A nanobody against a bacterial methylated-DNA--[protein]-cysteine S-methyltransferase

Target methyltransferase: MVSYQRIYRVVRRIPQGRVATYGQVASLAGLAGHARQVGYALHALPDGTIVPWHRVVNAAGRISARATPGGDLVQRLLLEREGIRLDARGRVSLDQVRWKPRARVGAG

Starting nanobody, numbered sequentially: EVQLVESGGGLVQAGGSLRLFCAASGFTVSSYFIAWLRQAPGKRREWVALISPDGELYYADSVKDRFTISRDNAKNTVSLQMNSLKPEDTAIYFCARIAGPNRYLWGQGTQVTVSS

Predicted complex (target, then binder):
């Protein structure tokens, strides 16, 4: 099975108002220990995607710093419009907003 | 051939108005977040206004209540109405399509110059 499709399936399950870490997405996609692959998969998303890539944050709960001006602003705005608060460093409170799924996303 | 082309820039006196247009080809503007950003001489590019696919509007504090972003789906354009212009609004204005993380399509920009 294409591992990107497994990653996208997991990311689509993240509810509005919740976030997941790159490592959490990797584990649920059957790729434990391969959080870097989640980053690659999100970067490879097609234009116009409905996959909620903005809901994926790093292990500290921080949105990515981006070289492109305004790139981190869009992720921040998308999260804030969902009711998620971010501090000045772009961190969310994972204790309060981390997605806690009940079912494992299977590997094929 | 996916592109964005900005137009409508020019020289205007303080207190005046301008309307900028962003014409899209090769994609549908209502399918993406579309933003206006600006870059003043010697400064970093900063965001100004944003419209979501479902039509929600966002503004930077410095332009709130003076600028209005809007979208015309029939013409496949996004526009920025700029009222009560100030010299500090002088910048190159860019529209951008935000398709995903680190995936931005930029126009070439249009110059707005506000004289006192």
């Amino acid at each position: 099975m294409v591992s990107y499709q497994r990653i996208y399936r997991v990311v689509r399950r993240i509810p509005q108002g919740r976030v997941a870490t790159y490592g959490q997405v990797a584990s649920l996609a059957g790729l434990a220990g391969h959080a870097r692959q989640v980053g690659y998969a999100l970067h490879a998303l097609p234009d116009g995607t409905i996959v909620p890539w903005h809901r994926v944050v790093n292990a500290a709960g921080r949105i990515s710093a981006r070289a492109t001006p305004g790139g981190d602003l869009v992720q921040r705005l998308l999260l804030e419009r969902e009711g998620i608060r971010l501090d000045a460093r772009g961190r969310v409170s994972l204790d309060q907003v981390r997605w806690k799924p009940r079912a494992r996303v299977g590997a094929g | 051939e996916v592109q964005l082309v900005e137009s409508g820039g020019g020289l205007v006196q303080a207190g005046g108005s301008l309307r900028l247009f962003c014409a899209a080809s090769g994609f549908t503007v209502s399918s993406y977040f579309i933003a206006w950003l600006r870059q003043a001489p010697g400064k970093r590019r900063e965001w100004v206004a944003l419209i979501s696919p479902d039509g929600e509007l966002y503004y930077a504090d410095s332009v709130k209540d003076r600028f209005t972003i809007s979208r015309d789906n029939a013409k496949n354009t996004v526009s920025l109405q700029m009222n009560s212009l100030k010299p500090e609004d002088t910048a190159i204005y860019f529209c951008a399509r935000i398709a995903g993380p680190n995936r931005y399509l930029w126009g070439q920009g249009t110059q707005v110059t506000v004289s006192s």

None of these binders was made or assayed, and all structures and binding effects are predictions.

The mutant S31G/F33L/D54N/G100K was predicted to be damaging, and no reliable pose emerged. Binder F33 had rested on target L78, and binder D54 had formed a salt bridge with target R81. A smaller side chain and a lost charge could each have weakened that patch, but the mutations were not separated. The starting sequence remained the working design.

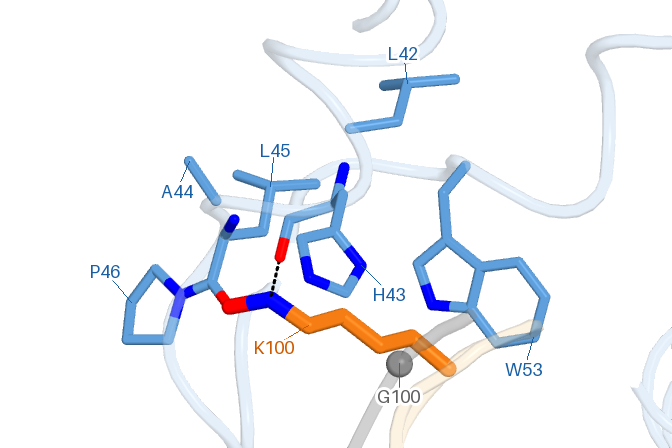
G100K near target L42, H43 and W53, with the old side chain gray, the new one orange and target residues blue. Only one of the repeated predictions is pictured each time, with dashes for its possible hydrogen bonds; the text follows the consensus of the predictions, so the two can differ.

A99N/P101W/N102L/R103M was predicted to be tolerated, with no real change, and was not kept. The tryptophan in the binder's CDR3 loop extended the proline's packing on target L42 and W53 to Y22, H43 and R66. Meanwhile, L102 gave up a hydrogen bond to target R66, and M103 lost the arginine's backbone hydrogen bonds and its salt bridge with target D47. New packing may have offset the polar losses.

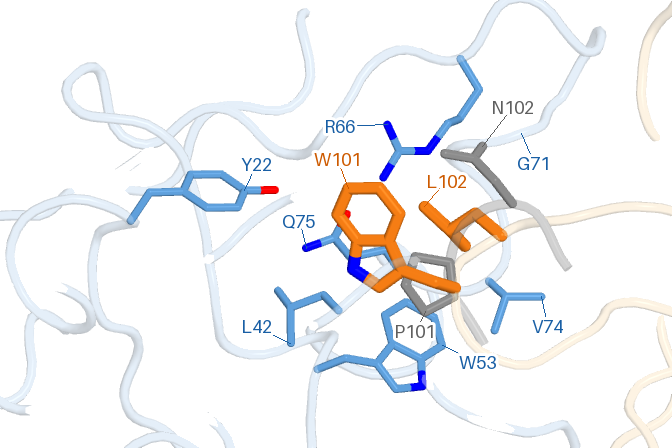
P101W and N102L with target Y22, L42, W53 and R66.

For F33D/A99Y the predicted effect was damaging, and the complex could not be modelled with confidence. Aspartate put a charge where the binder's phenylalanine had met the nonpolar target L78, while tyrosine added bulk beside target D47. Either could have been responsible.

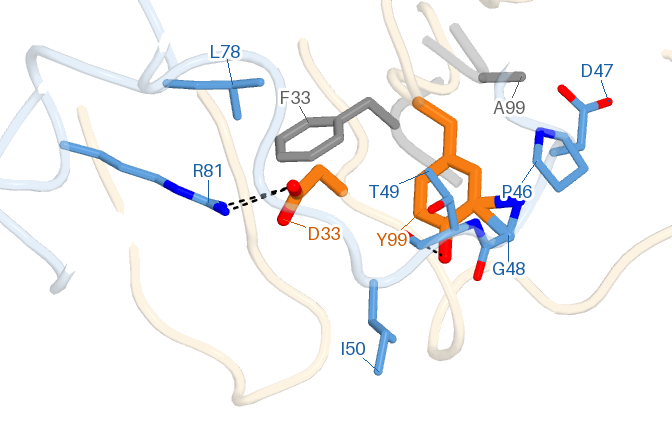
A99Y and F33D with target D47, G48 and L78.

G100T/N102F was predicted to be advantageous and became the working design. Binder G100 had only grazed target W53, whereas threonine packed against the ring. F102 kept the contact with target H43 but gave up the hydrogen bond to R66, and binder Y104 gained one to the backbone of target P69. Fuller coverage of the target's aromatic side chains probably outweighed the lost bond.

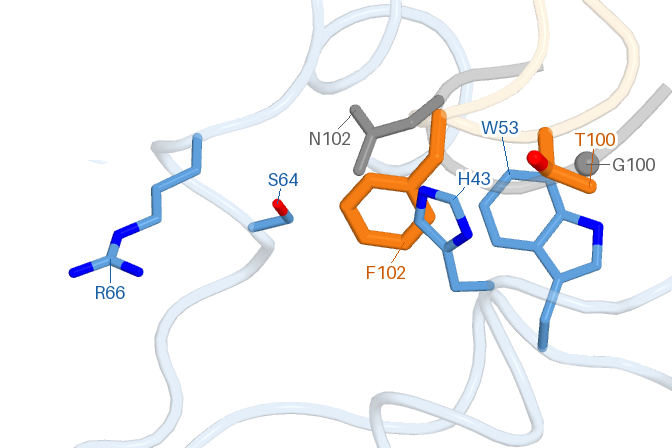
N102F and G100T with target H43, W53 and R66.

A99V/Y104I left predicted binding about the same, a tolerated change that was not adopted. Valine lay against target D47 as alanine had. Isoleucine only brushed the target loop around T68 and lacked the tyrosine's hydrogen bonds to the backbone of P69 and G71, suggesting that those bonds were dispensable.

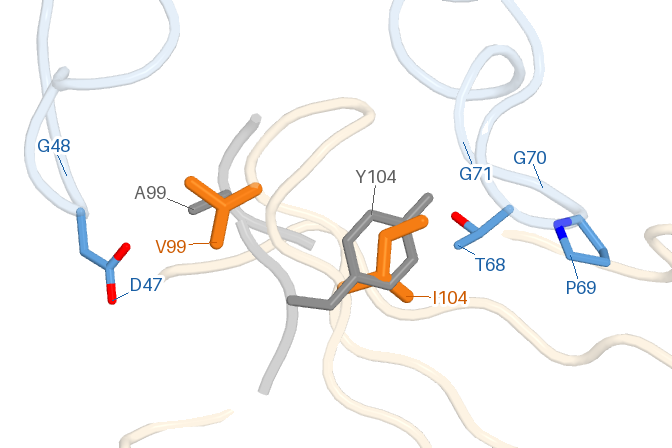
Y104I and A99V with target D47, T68, P69 and G71.

The prediction for F33Y/Y58L/I98L/Y104R was damaging. Binder Y33 gained a hydrogen bond to target R81 but packed on L77 in place of L78, and binder L58 moved from target L77 to L73. L98 still reached target V74, while R104 kept only the contact with T68. The new hydrogen bond apparently did not make up for the other changes.

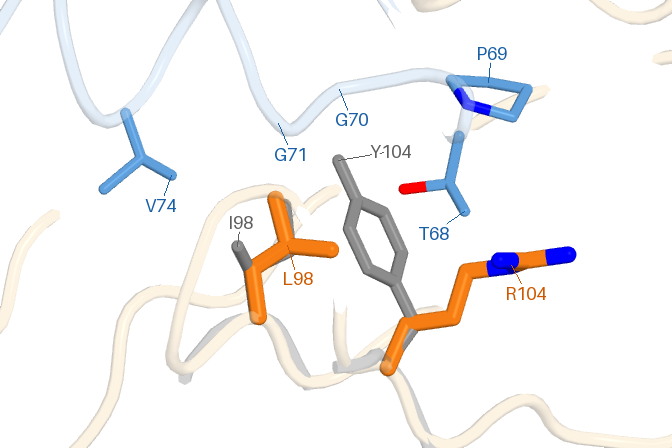
Y104R and I98L with target T68, G71 and V74.

F33L/T100S was predicted to be severely damaging and gave no dependable pose. Both mutations trimmed side chains used in packing: the binder's phenylalanine had covered target V74 and L78, and its threonine had met target W53. The result is consistent with a need for nonpolar bulk at one or both sites.

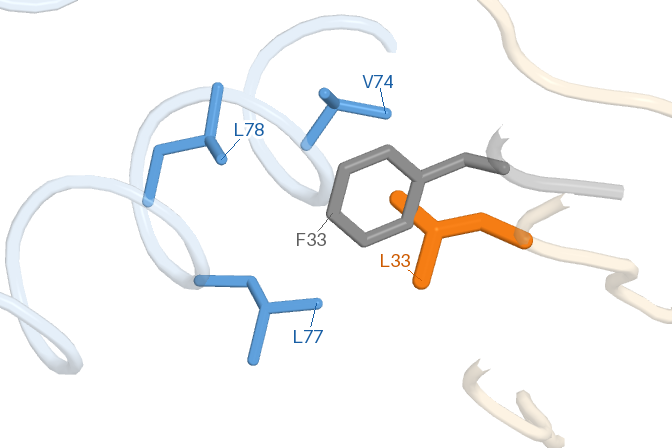
F33L with target V74, L77 and L78.

With Y58H/A99I the prediction was advantageous, and this mutant became the working design. Histidine in CDR2 touched target L73 as well as L77, which the tyrosine had contacted. Isoleucine stayed on target D47, offering more surface than alanine. Binder P101 also gained a hydrogen bond to target T68, and framework W47 reached target P69, so the benefit may have come from a closer overall fit.

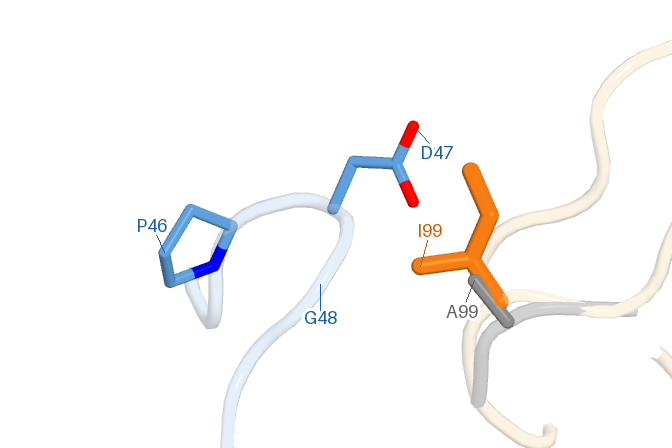
A99I with target P46, D47 and G48.

H58Y/F102N/R103N/Y104F was predicted to be damaging. Reverting binder positions 58 and 102 gave up packing on target L73, S64 and A67. N103 lost the arginine's hydrogen bond to the backbone of target L45, and F104, without a hydroxyl, made none to the loop around T68. Packing and polar contacts thinned together, leaving the cause unresolved.

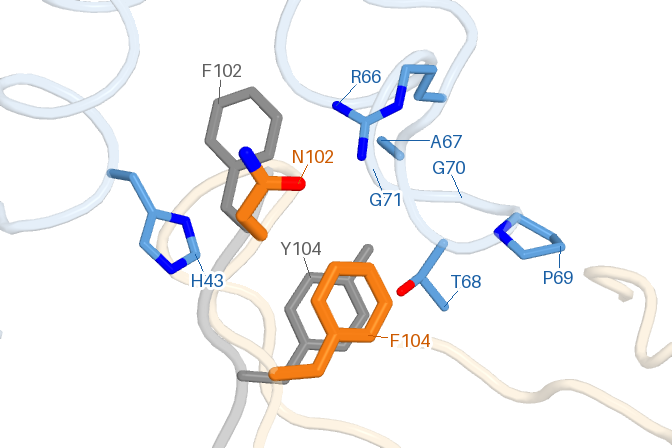
Y104F and F102N with target H43, A67, T68 and G71.

H58M/F102W was tolerated in the prediction, neither better nor worse, and the working design stood. Methionine covered target L73 and L77 as histidine had. Tryptophan kept the packing on target H43 and S64, trading the contact with A67 for a hydrogen bond to S64. Both binder sites seemed to accept another side chain able to cover similar surface.

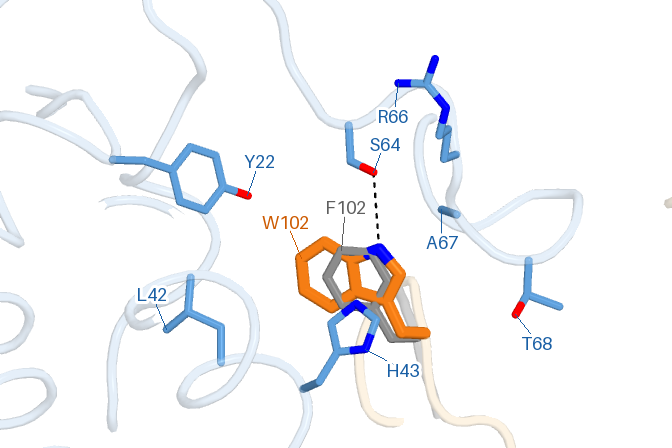
F102W with target H43, S64 and A67.

S52K/P53V was predicted to be highly damaging, with no credible complex. Binder S52 had made no lasting contact and P53 had only skimmed target R81, so lost contacts do not explain the result. A lysine near that arginine may have been repelled, or removing the proline may have reshaped CDR2.

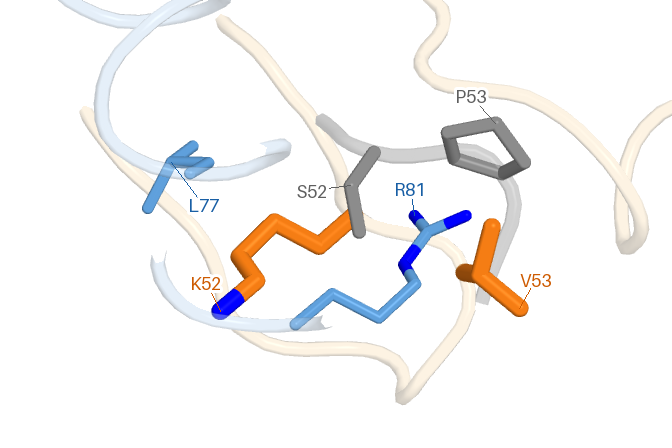
S52K and P53V with target L77 and R81.

F33L/F102T was likewise predicted to be severely damaging, and its pose was uncertain. It removed the binder ring lying across target V74, L77 and L78, along with the one against H43, S64 and A67. Every mutant carrying F33L had lost a reliable pose, which points to that ring's importance, although F33L was never tried alone.

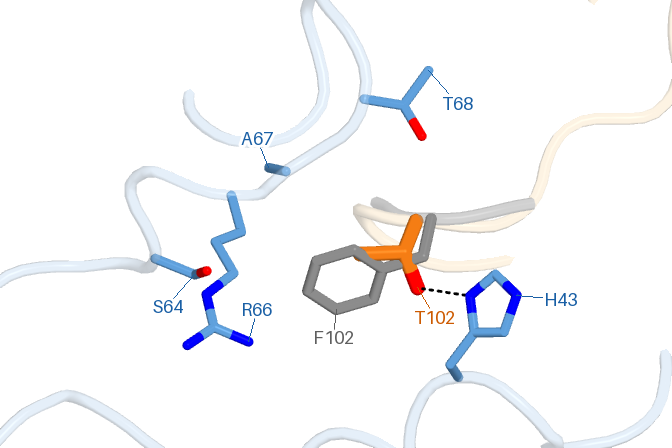
F102T with target H43, S64 and A67.

R97A/I99P/T100R/Y104F had a strongly damaging predicted effect. Alanine abolished the salt bridge from binder position 97 to target D47. R100 formed a replacement, but left target W53 to lie along L45 and P46. Despite a new backbone hydrogen bond from P99 to target G48, binder W47 and H58 lost packing around target P69 and L73. Pairing the charge from another position evidently did not compensate.

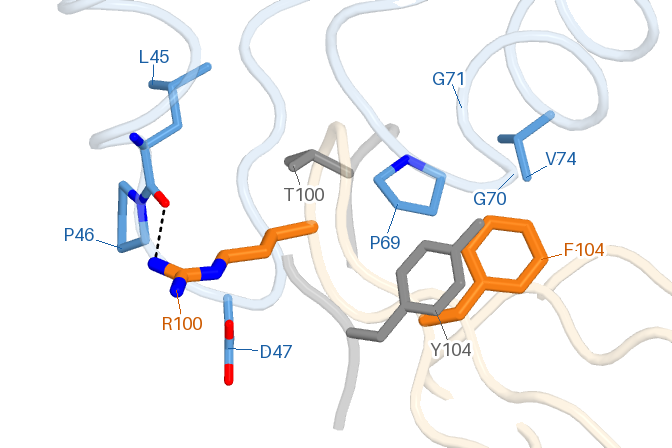
Y104F and T100R with target L45, P46, D47 and V74.

D54E/P101F/F102N/Y104P was predicted to be very damaging and could not be placed confidently. Binder P101 had sat against target W53, A67 and G71 while hydrogen bonding to T68, and phenylalanine may have fitted poorly there. Losing the ring at binder position 102, or constraining the backbone with P104, could also have disrupted CDR3.

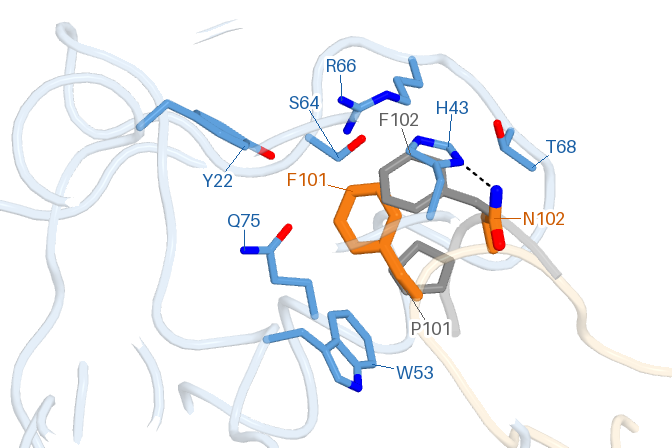
P101F and F102N with target H43, W53, S64 and T68.

D54E/P101T/R103N/Y104S was predicted to be highly advantageous and became the working design. Binder E54 preserved the salt bridge with target R81. T101 kept the packing on target W53 and A67 and the backbone hydrogen bond with T68, and added a hydrogen bond to Q75, which proline's side chain cannot make. N103 bonded to the backbone of target H43, whereas arginine had bonded to that of L45. S104 hardly touched the target, but binder I98 and F102 gained packing on target G70 and L42. Smaller neighbors may have let the loop settle more closely.

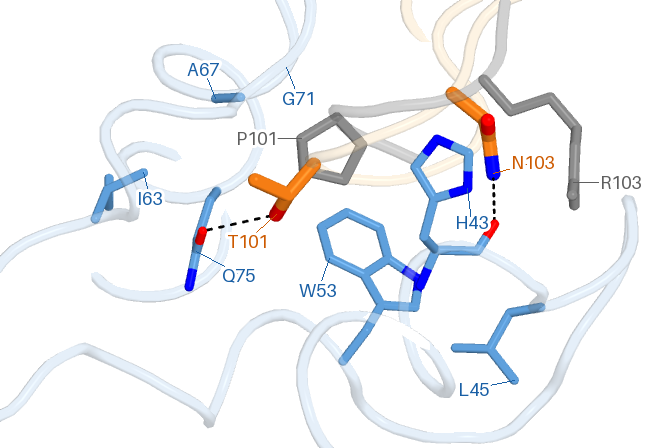
P101T and R103N with target H43, W53, A67 and Q75.

For L50F/I98Y/T100G/N103Y the prediction was severely damaging, with no trustworthy pose. Aromatic rings replaced binder side chains that had fitted against target L73, G70 and V74 or bonded to the backbone of H43, while glycine removed the side chain on target W53. Crowding and lost packing were both plausible causes.

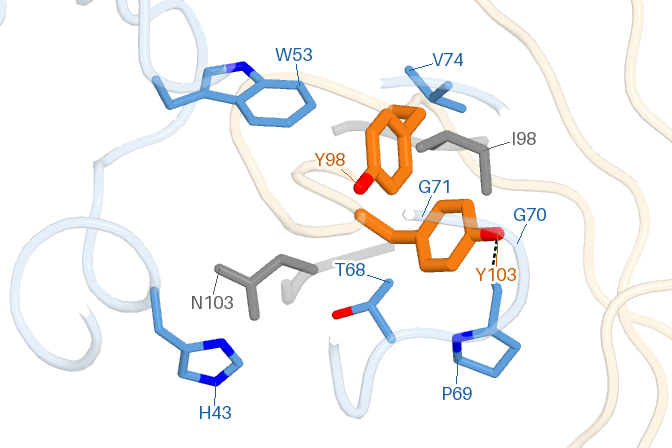
I98Y and N103Y with target H43, G70 and V74.

I99Q/T101P was predicted to be strongly damaging. Glutamine still lay against target D47, but the restored proline lacked the hydrogen bond to target Q75. Binder F102 also lost its packing on target L42 and R66, and N103 its bond to the backbone of H43. This suggests that T101 helped position its neighbors, although I99Q may have shared in the loss.

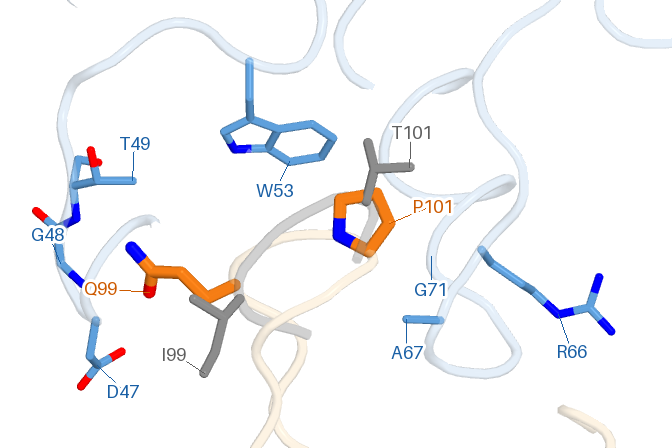
T101P and I99Q with target D47, W53 and A67.

The best design overall carried D54E/Y58H/A99I/G100T/P101T/N102F/R103N/Y104S. It had a confidently modelled interface and was predicted to bind far better than the starting nanobody.

Its sequence: EVQLVESGGGLVQAGGSLRLFCAASGFTVSSYFIAWLRQAPGKRREWVALISPEGELHYADSVKDRFTISRDNAKNTVSLQMNSLKPEDTAIYFCARIITTFNSLWGQGTQVTVSS

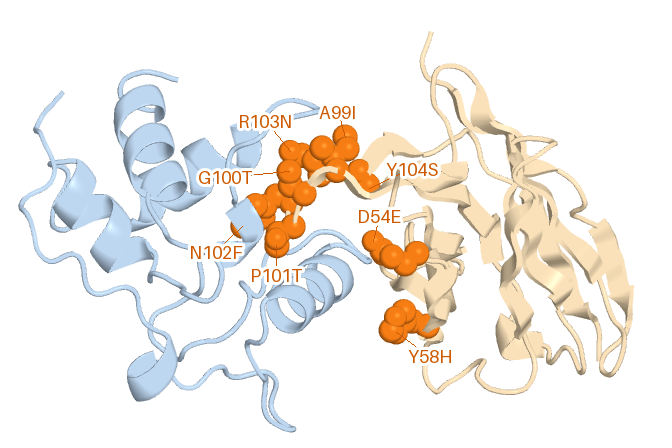
The final complex, with the target pale blue, the binder pale orange and side chains that differ from the start as orange spheres.

For this target, the predictions favor nonpolar coverage of the helical face formed by L73, V74, L77 and L78. The binder supplied it with phenylalanine at 33, aliphatic side chains at 50 and 98, framework W47, and histidine at 58, where methionine also served. Complementary charges flanked this surface, with an acid at binder position 54 facing target R81 and arginine at 97 facing target D47.

In CDR3, the predictions favor isoleucine at 99 against target D47, threonine at 100 against W53, and threonine at 101, where a compact polar side chain can reach Q75. Binder position 102 suits an aromatic ring beside target H43 and S64. Asparagine at 103 and serine at 104 fitted in this setting, and the original tyrosine's hydrogen bonds appeared unnecessary.

The predictions argue against replacing binder F33, shrinking T100 or F102, removing the charges at 54 and 97, disturbing S52 and P53, or crowding positions 50 and 98 with rings. Because the mutations were always made in groups, these preferences remain inferences from combinations.